Designing a minibinder against a CRP-like cAMP-binding protein

A tyrosine on one of the target's strands stood out in this site, surrounded by side chains from several strands of an 81-residue minibinder. The target was a CRP-like cAMP-binding protein from Variovorax boronicumulans. All structures and binding outcomes here were computed, not measured.

Target sequence: MTTEFIRQNDFVYAAPISADRYVSAQTVVAALSSTVYSVPIAIMRDLCTTHPGVAAGLLALAIRHMSLLRVHLQSVQGLSPQDLVRRILHQLTQLAPAGPSCYHKHITQAVIASYSGLSREVVNKTMRDFESRGLVRRDADGIHVADYVARH

Starting binder sequence: PTTEIALPTADGERFIFEIEPDDDPSRARARLPDGRVIEIRRIDAEELERILRLGAADSDAHLVFVDDDRGLLRIVDADEL

In silico complex, binder last:
Amino acid sequence: MTTEFIRQNDFVYAAPISADRYVSAQTVVAALSSTVYSVPIAIMRDLCTTHPGVAAGLLALAIRHMSLLRVHLQSVQGLSPQDLVRRILHQLTQLAPAGPSCYHKHITQAVIASYSGLSREVVNKTMRDFESRGLVRRDADGIHVADYVARH
Amino acid sequence: PTTEIALPTADGERFIFEIEPDDDPSRARARLPDGRVIEIRRIDAEELERILRLGAADSDAHLVFVDDDRGLLRIVDADEL
């Protein structure tokens, strides 16, 4: 299951800042072609010591990520498949924009299934229903999500 | 590619790493506001995935930033790969 998306101006912790090594049940993969910078945690630990404002900023970001995870978990558990997929489509227009109310065509239905916890078959059926109702349209630019519906 | 990385700080200020290219495209130098220059890695997400996969049971700790506004990473369960 995909639990989070990370884009520019955001961070992925690979470990607690207090540890030099860790064991993780999670990994990071590209949803879109990406280049990244990797900074050793020892350097980040030193920065937190010499610039305490950095430590406070990273803590605030970690708290924000935890809050977003909690909201997403509640959505996965509480929303109908249609409402959950609709919410995710709106999020994708912000996370992977390809134009106004449009997300990048390289974001596959498999990514939506992974993030929603729904089967690929349920996602496909839901997306076909949205297309038949004019709520979603695919073209060469990407996946267009109806503005008034995506914002409900 | 970006020419800087912005770390958040208290009160919405940002701690800026100024990025200088290296002859080795997998490396970069970052100039800190306090004048220090550090060496960091610049890699694509496919190489990041390989590094994390190889160390999934015991990995070196690091912080990862997306270099450009067109990139997107996702965090997934390691056992699903």

That tyrosine, target Tyr37, lay in an extended interface of paired strands and nonpolar contacts. Each candidate was made from, and compared with, the working design, initially the starting binder.

1. Against the target, I19G+V66Q was predicted to perform worse than the working design. Glycine removed binder Ile19's contact with target Tyr37. Binder Gln66 exchanged target Gln8 for Val36 and added backbone hydrogen bonds to Asn9 and Asp10. Both edits replaced branched residues that suit strands, so either could have been costly, and neither was kept.

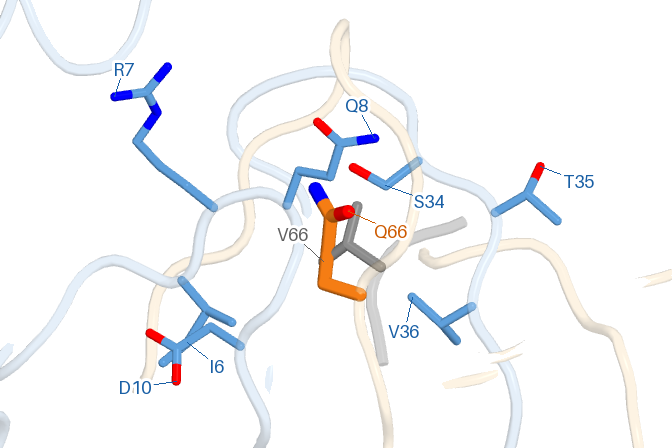
V66Q is shown near target Ile6, Arg7 and Val36, with the old side chain gray, the new orange and target residues blue. Dashes in these pictures mark polar contacts in a single prediction; the text follows the consensus of the predictions, so the two can differ.

2. D67V+L81Q was modelled as an equally effective binder. Binder Val67 still touched target Thr35 and Tyr37 but lost the aspartate's hydrogen bond to the tyrosine, while binder Gln81 let go of target Thr27 and Val29. Those interactions seemed dispensable. As with every tie, the working design stayed unchanged.

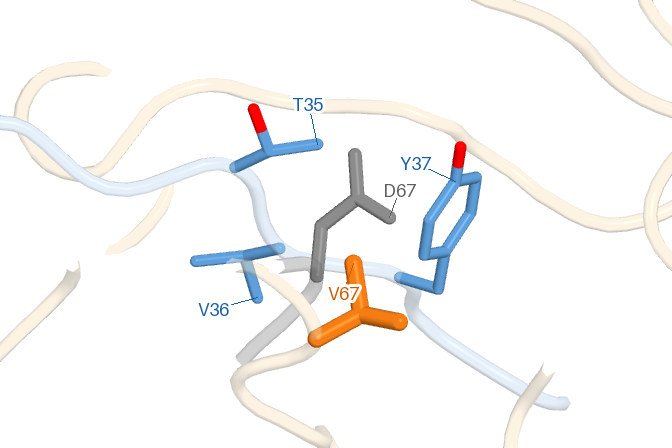
D67V is shown beside target Thr35, Val36 and Tyr37.

3. The I40R+D77L candidate suffered a large loss of predicted affinity and was dropped. Binder Ile40 had rested against target Tyr37 and Val39; arginine met Thr35 and Tyr37, and neighbouring binder Arg41 switched its backbone bond from target Ser38 to Val36. The long, charged side chain may have disturbed strand pairing, although binder Leu77, now engaging target Met1 and Thr3, could also have contributed.

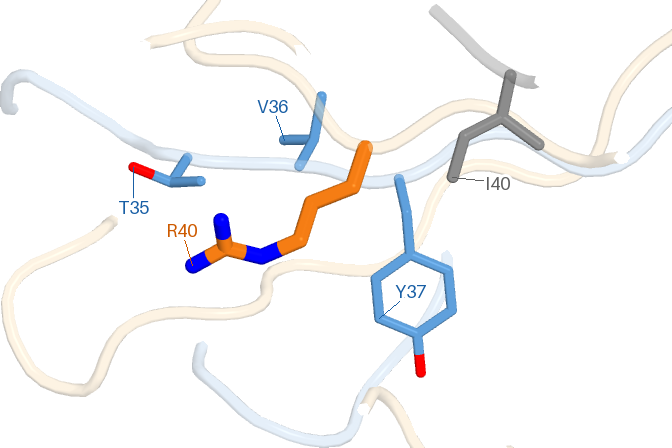
I40R is shown near target Thr35 and Tyr37, with the old binder overlaid on the new pose.

4. With A6L+L72Q, predicted binding appeared diminished, and the pair was set aside. Binder Leu6 only grazed target Asn9. Binder Gln72 preserved the leucine's backbone bonds but gave up packing against target Arg7 and Leu95, bonding to the Leu95 backbone instead. Either reduced nonpolar contact there or added bulk at position 6 might have been responsible.

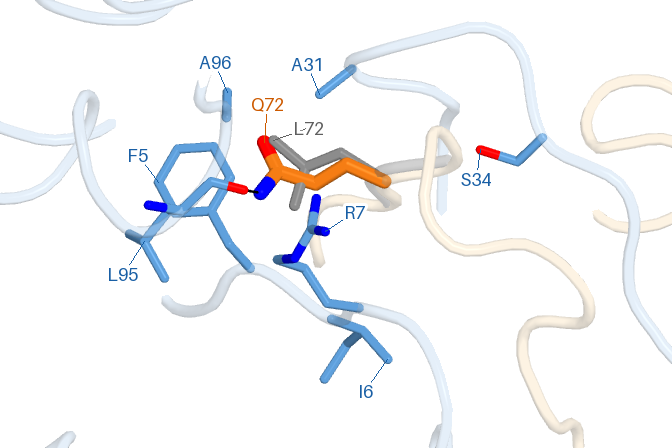
L72Q is shown among target Phe5, Arg7, Ala31 and Leu95.

5. I40L+H62F was predicted to perform on par with the working design. Binder Leu40 retained target Tyr37 and Val39, suggesting that another aliphatic side chain could serve there. Binder Phe62 touched target Ser38, while the position's backbone bond to target Ala14 disappeared without evident net cost.

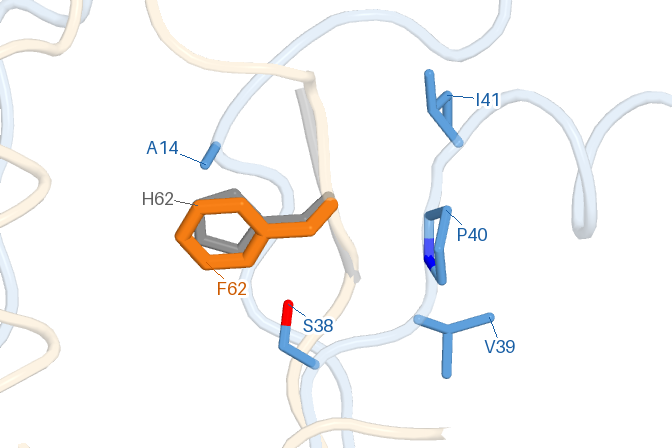
H62F is shown near target Ala14, Ser38 and Pro40.

6. As a variant of the working design, L63I+E80M was computed to bind equally well. Binder Ile63 kept target Phe11 and Met44 and traded Tyr13 for Ile41 and Leu58, remaining in hydrophobic surroundings. Binder Met80 still touched target Met1, but its nonpolar side chain lost the glutamate's hydrogen bond.

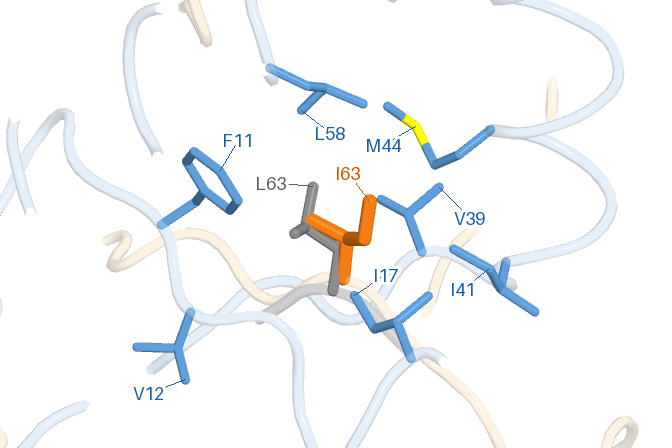
L63I is shown among target Phe11, Ile41, Met44 and Leu58.

7. The L48A+L72R candidate kept its predicted affinity. Binder Ala48 scarcely reached target Val28 and Val36, which leucine had covered. Binder Arg72 lost packing against target Phe5, Ala31 and Leu95 and brought its positive charge near Arg7, though its backbone bonds survived. The contacts did not explain why these losses were tolerated.

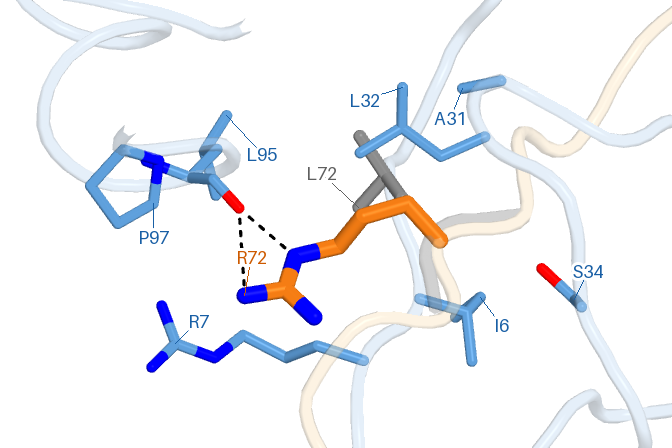
L72R is shown near target Arg7, Leu32 and Leu95.

8. With L52F+D67A, predicted binding appeared enhanced. On the binder's helix, Leu52 had touched only target Val28, whereas phenylalanine also reached Val12, Tyr13, Ala14 and Thr27. Binder Ala67, like valine earlier, kept the position's contacts except the hydrogen bond to target Tyr37. The broad ring plausibly filled spare room, although neither edit was tested alone. Both entered the working design.

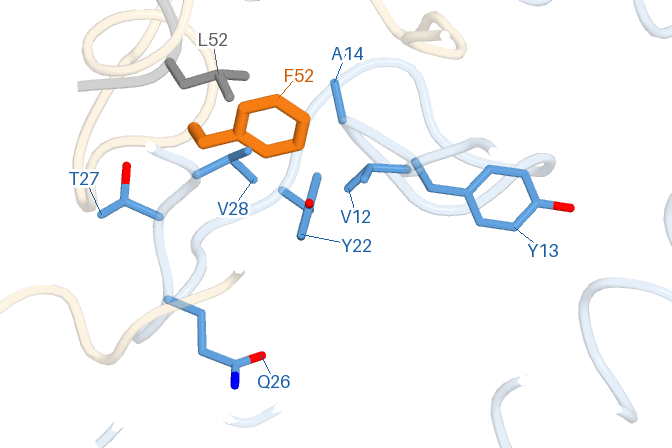
L52F is shown among target Val12, Tyr13, Ala14, Thr27 and Val28.

9. Against the target, S59G+E80D was predicted to match the new working design. Binder Ser59 had by now only brushed target Asp20, so glycine had little to lose. At binder position 80, the shorter acid bonded to the backbone of target Met1 instead of to Ser114. Both loop positions seemed permissive.

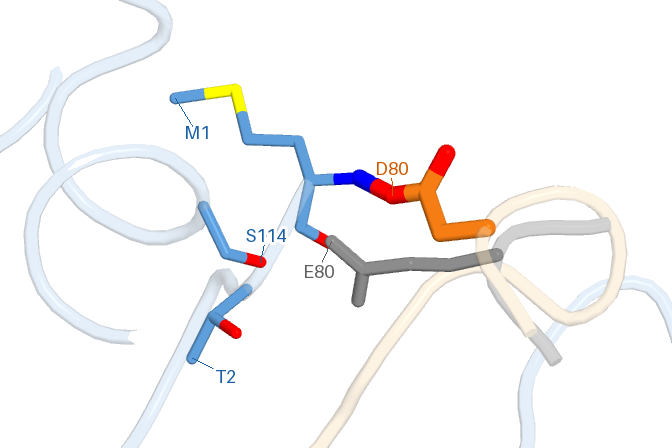
E80D is shown near target Met1, Thr2 and Ser114.

10. F17Q+I40R was modelled as a weaker binder and was discarded. Binder Gln17 lost the phenylalanine's contact with target Leu47, and binder Arg40 again left target Val39 for Thr35. Binder Ile19 and Ala28 also parted from target Tyr37. Polar side chains probably suited this hydrophobic face poorly, though the cost could not be assigned to either edit.

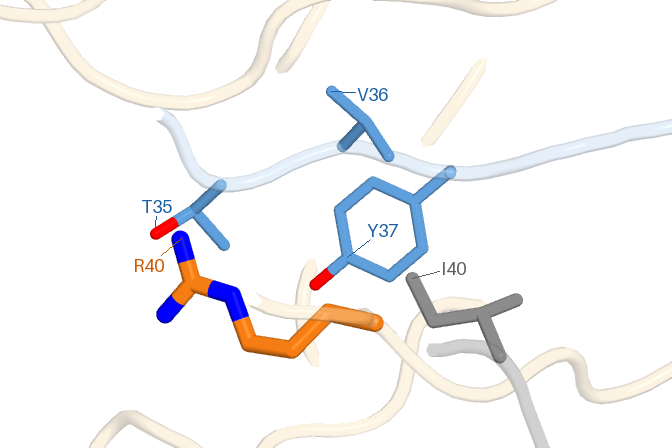
I40R is shown beside target Thr35, Val36 and Tyr37, with the old binder superimposed on the new pose.

11. The E49F+L72Y candidate lost predicted affinity and was not kept. Binder Phe49 forfeited a backbone hydrogen bond to target Thr27 and merely skimmed Val29 and Ala30. Binder Tyr72 kept the leucine's partners and added target Ala96 and Ile107. Wider contact thus guaranteed nothing, and a poorly buried ring at position 49 may have been a liability.

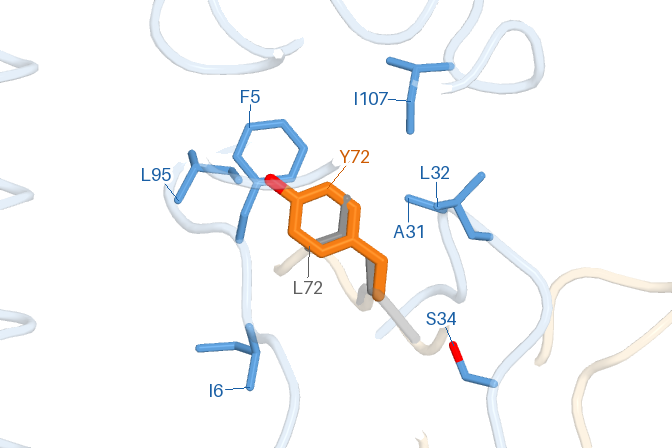
L72Y is shown among target Phe5, Leu32, Leu95 and Ile107.

12. In the presence of V64Y+V66A, modelled binding appeared unaffected. Binder Tyr64 gained packing against target Val12, Val36 and Ser38, while binder Ala66 withdrew from target Ile6, Arg7 and Gln8. Backbone pairing persisted at both positions, and the side-chain gains and losses may have cancelled.

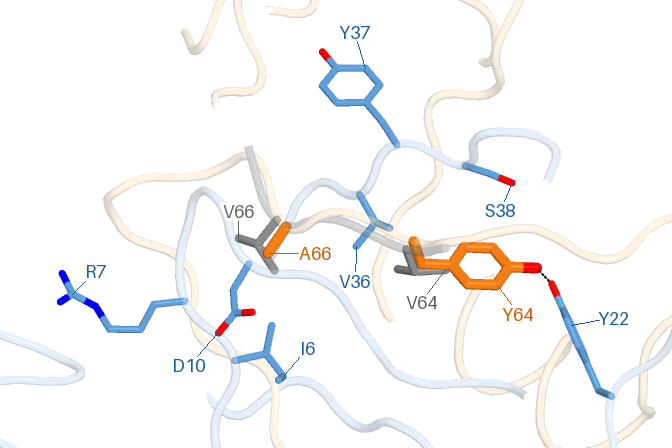
V64Y+V66A is shown near target Ile6, Arg7, Val36 and Ser38.

13. E49D+H62Q was predicted to perform better than the working design. Binder Asp49 kept the backbone bond to target Thr27, added side-chain hydrogen bonding to it and paired with the Val28 backbone. Binder Gln62 left target Ala14 and Pro40 to hydrogen-bond with Ser38. Matching polar groups to these target hydroxyls may have helped, though the edits' shares were unresolved. Both were carried forward.

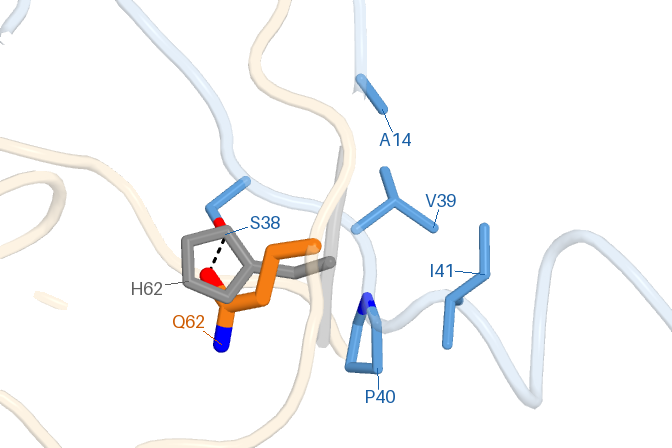
H62Q is shown near target Ala14, Ser38 and Pro40.

14. As a variant of that design, F65M+D77P was computed to be a weaker binder and was dropped. Binder Met65 kept its backbone bond to target Tyr37 but lost the ring's contacts with Phe11 and Val39. Binder Pro77, lacking an amide hydrogen, touched target Met1 without the aspartate's hydrogen bonds. Either loss could have accounted for the decline.

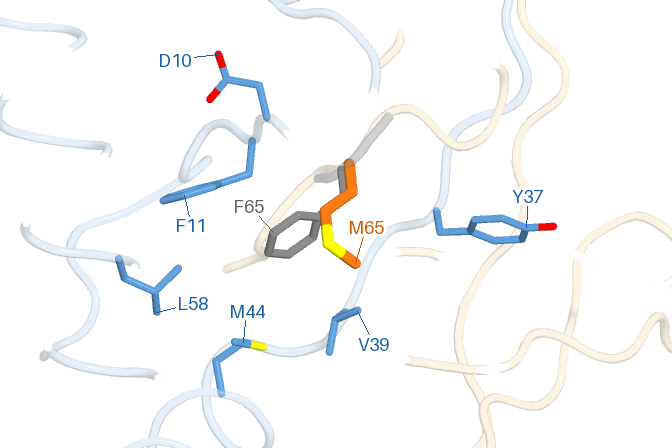
F65M is shown among target Phe11, Tyr37 and Val39.

15. The V66Q+G71N candidate lost affinity in the prediction and was set aside. Binder Gln66 retained only target Arg7, losing Ile6, Gln8 and backbone bonds to Asn9 and Asp10. Binder Asn71 engaged target Ser34 and Thr35, where glycine had made little contact. Since alanine had been tolerated at position 66, glutamine may have fitted awkwardly, or the loop may have needed glycine's flexibility.

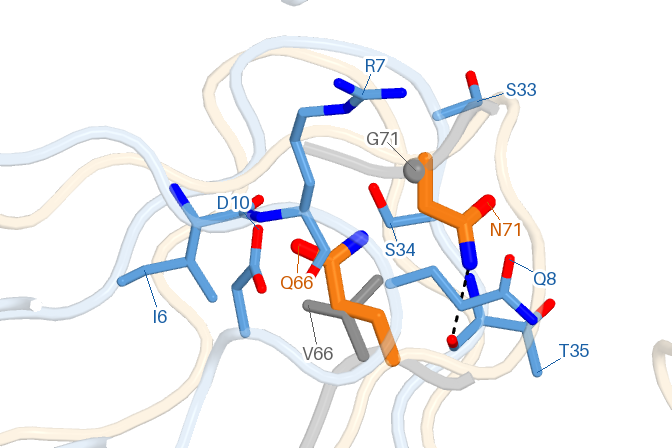
V66Q+G71N is shown near target Arg7, Gln8, Ser34 and Thr35.

16. With A6F+L32H, computed binding appeared diminished, and neither edit was kept. Binder Phe6 leaned against target Asn9 but lost the alanine's backbone bond to it. The more polar binder His32 lost the leucine's contact with target Leu47. Uncovering that hydrophobic residue may have hurt, as may bulk at position 6.

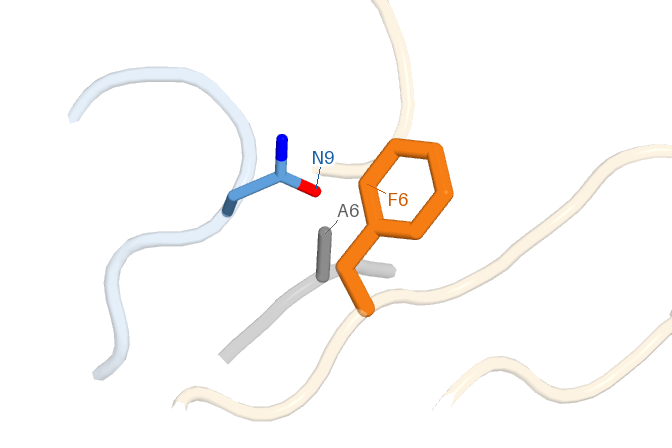
A6F is shown beside target Asn9.

The best design overall was candidate 13, carrying E49D+L52F+H62Q+D67A. It was predicted to bind far better than the starting binder, with a confidently modelled interface.

Final binder sequence: PTTEIALPTADGERFIFEIEPDDDPSRARARLPDGRVIEIRRIDAEELDRIFRLGAADSDAQLVFVADDRGLLRIVDADEL

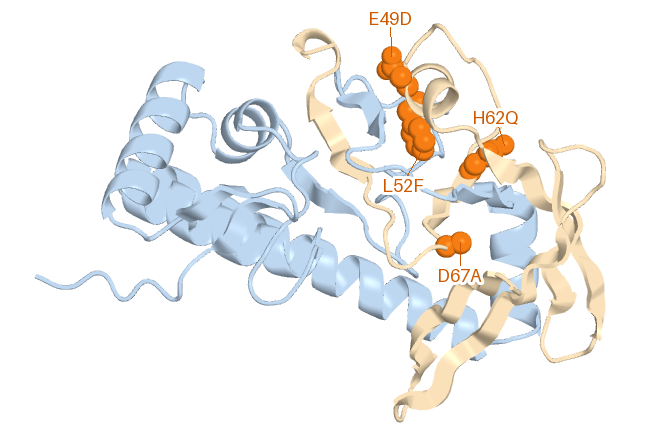
The final complex is shown with the target pale blue, the binder pale orange and side chains differing from the start as orange spheres.

The predictions favored a binder that preserved backbone pairing with the target, notably through binder positions 41, 43, 63 to 67 and 72 to 78. Since edits came in pairs, side-chain preferences remained inferences. Nonpolar cover appeared important: isoleucine or leucine at binder position 40 against target Tyr37 and Val39, the same at position 63 against Phe11 and Met44, binder Phe65 over target Phe11 and Val39, and binder Phe17 and Leu32 around target Leu47. Predicted gains accompanied an aromatic ring at binder position 52, facing target Val12, Thr27 and Val28, and hydrogen-bonding side chains at binder positions 49 and 62, facing target Thr27 and Ser38.

Binder loop positions 59, 67, 80 and 81 tolerated change, while no candidate replacing Leu72 improved on it. The predictions argued against binders with arginine at 40, glutamine at 66, bulky residues at 6, or glycine at 19 and proline at 77 within the strands.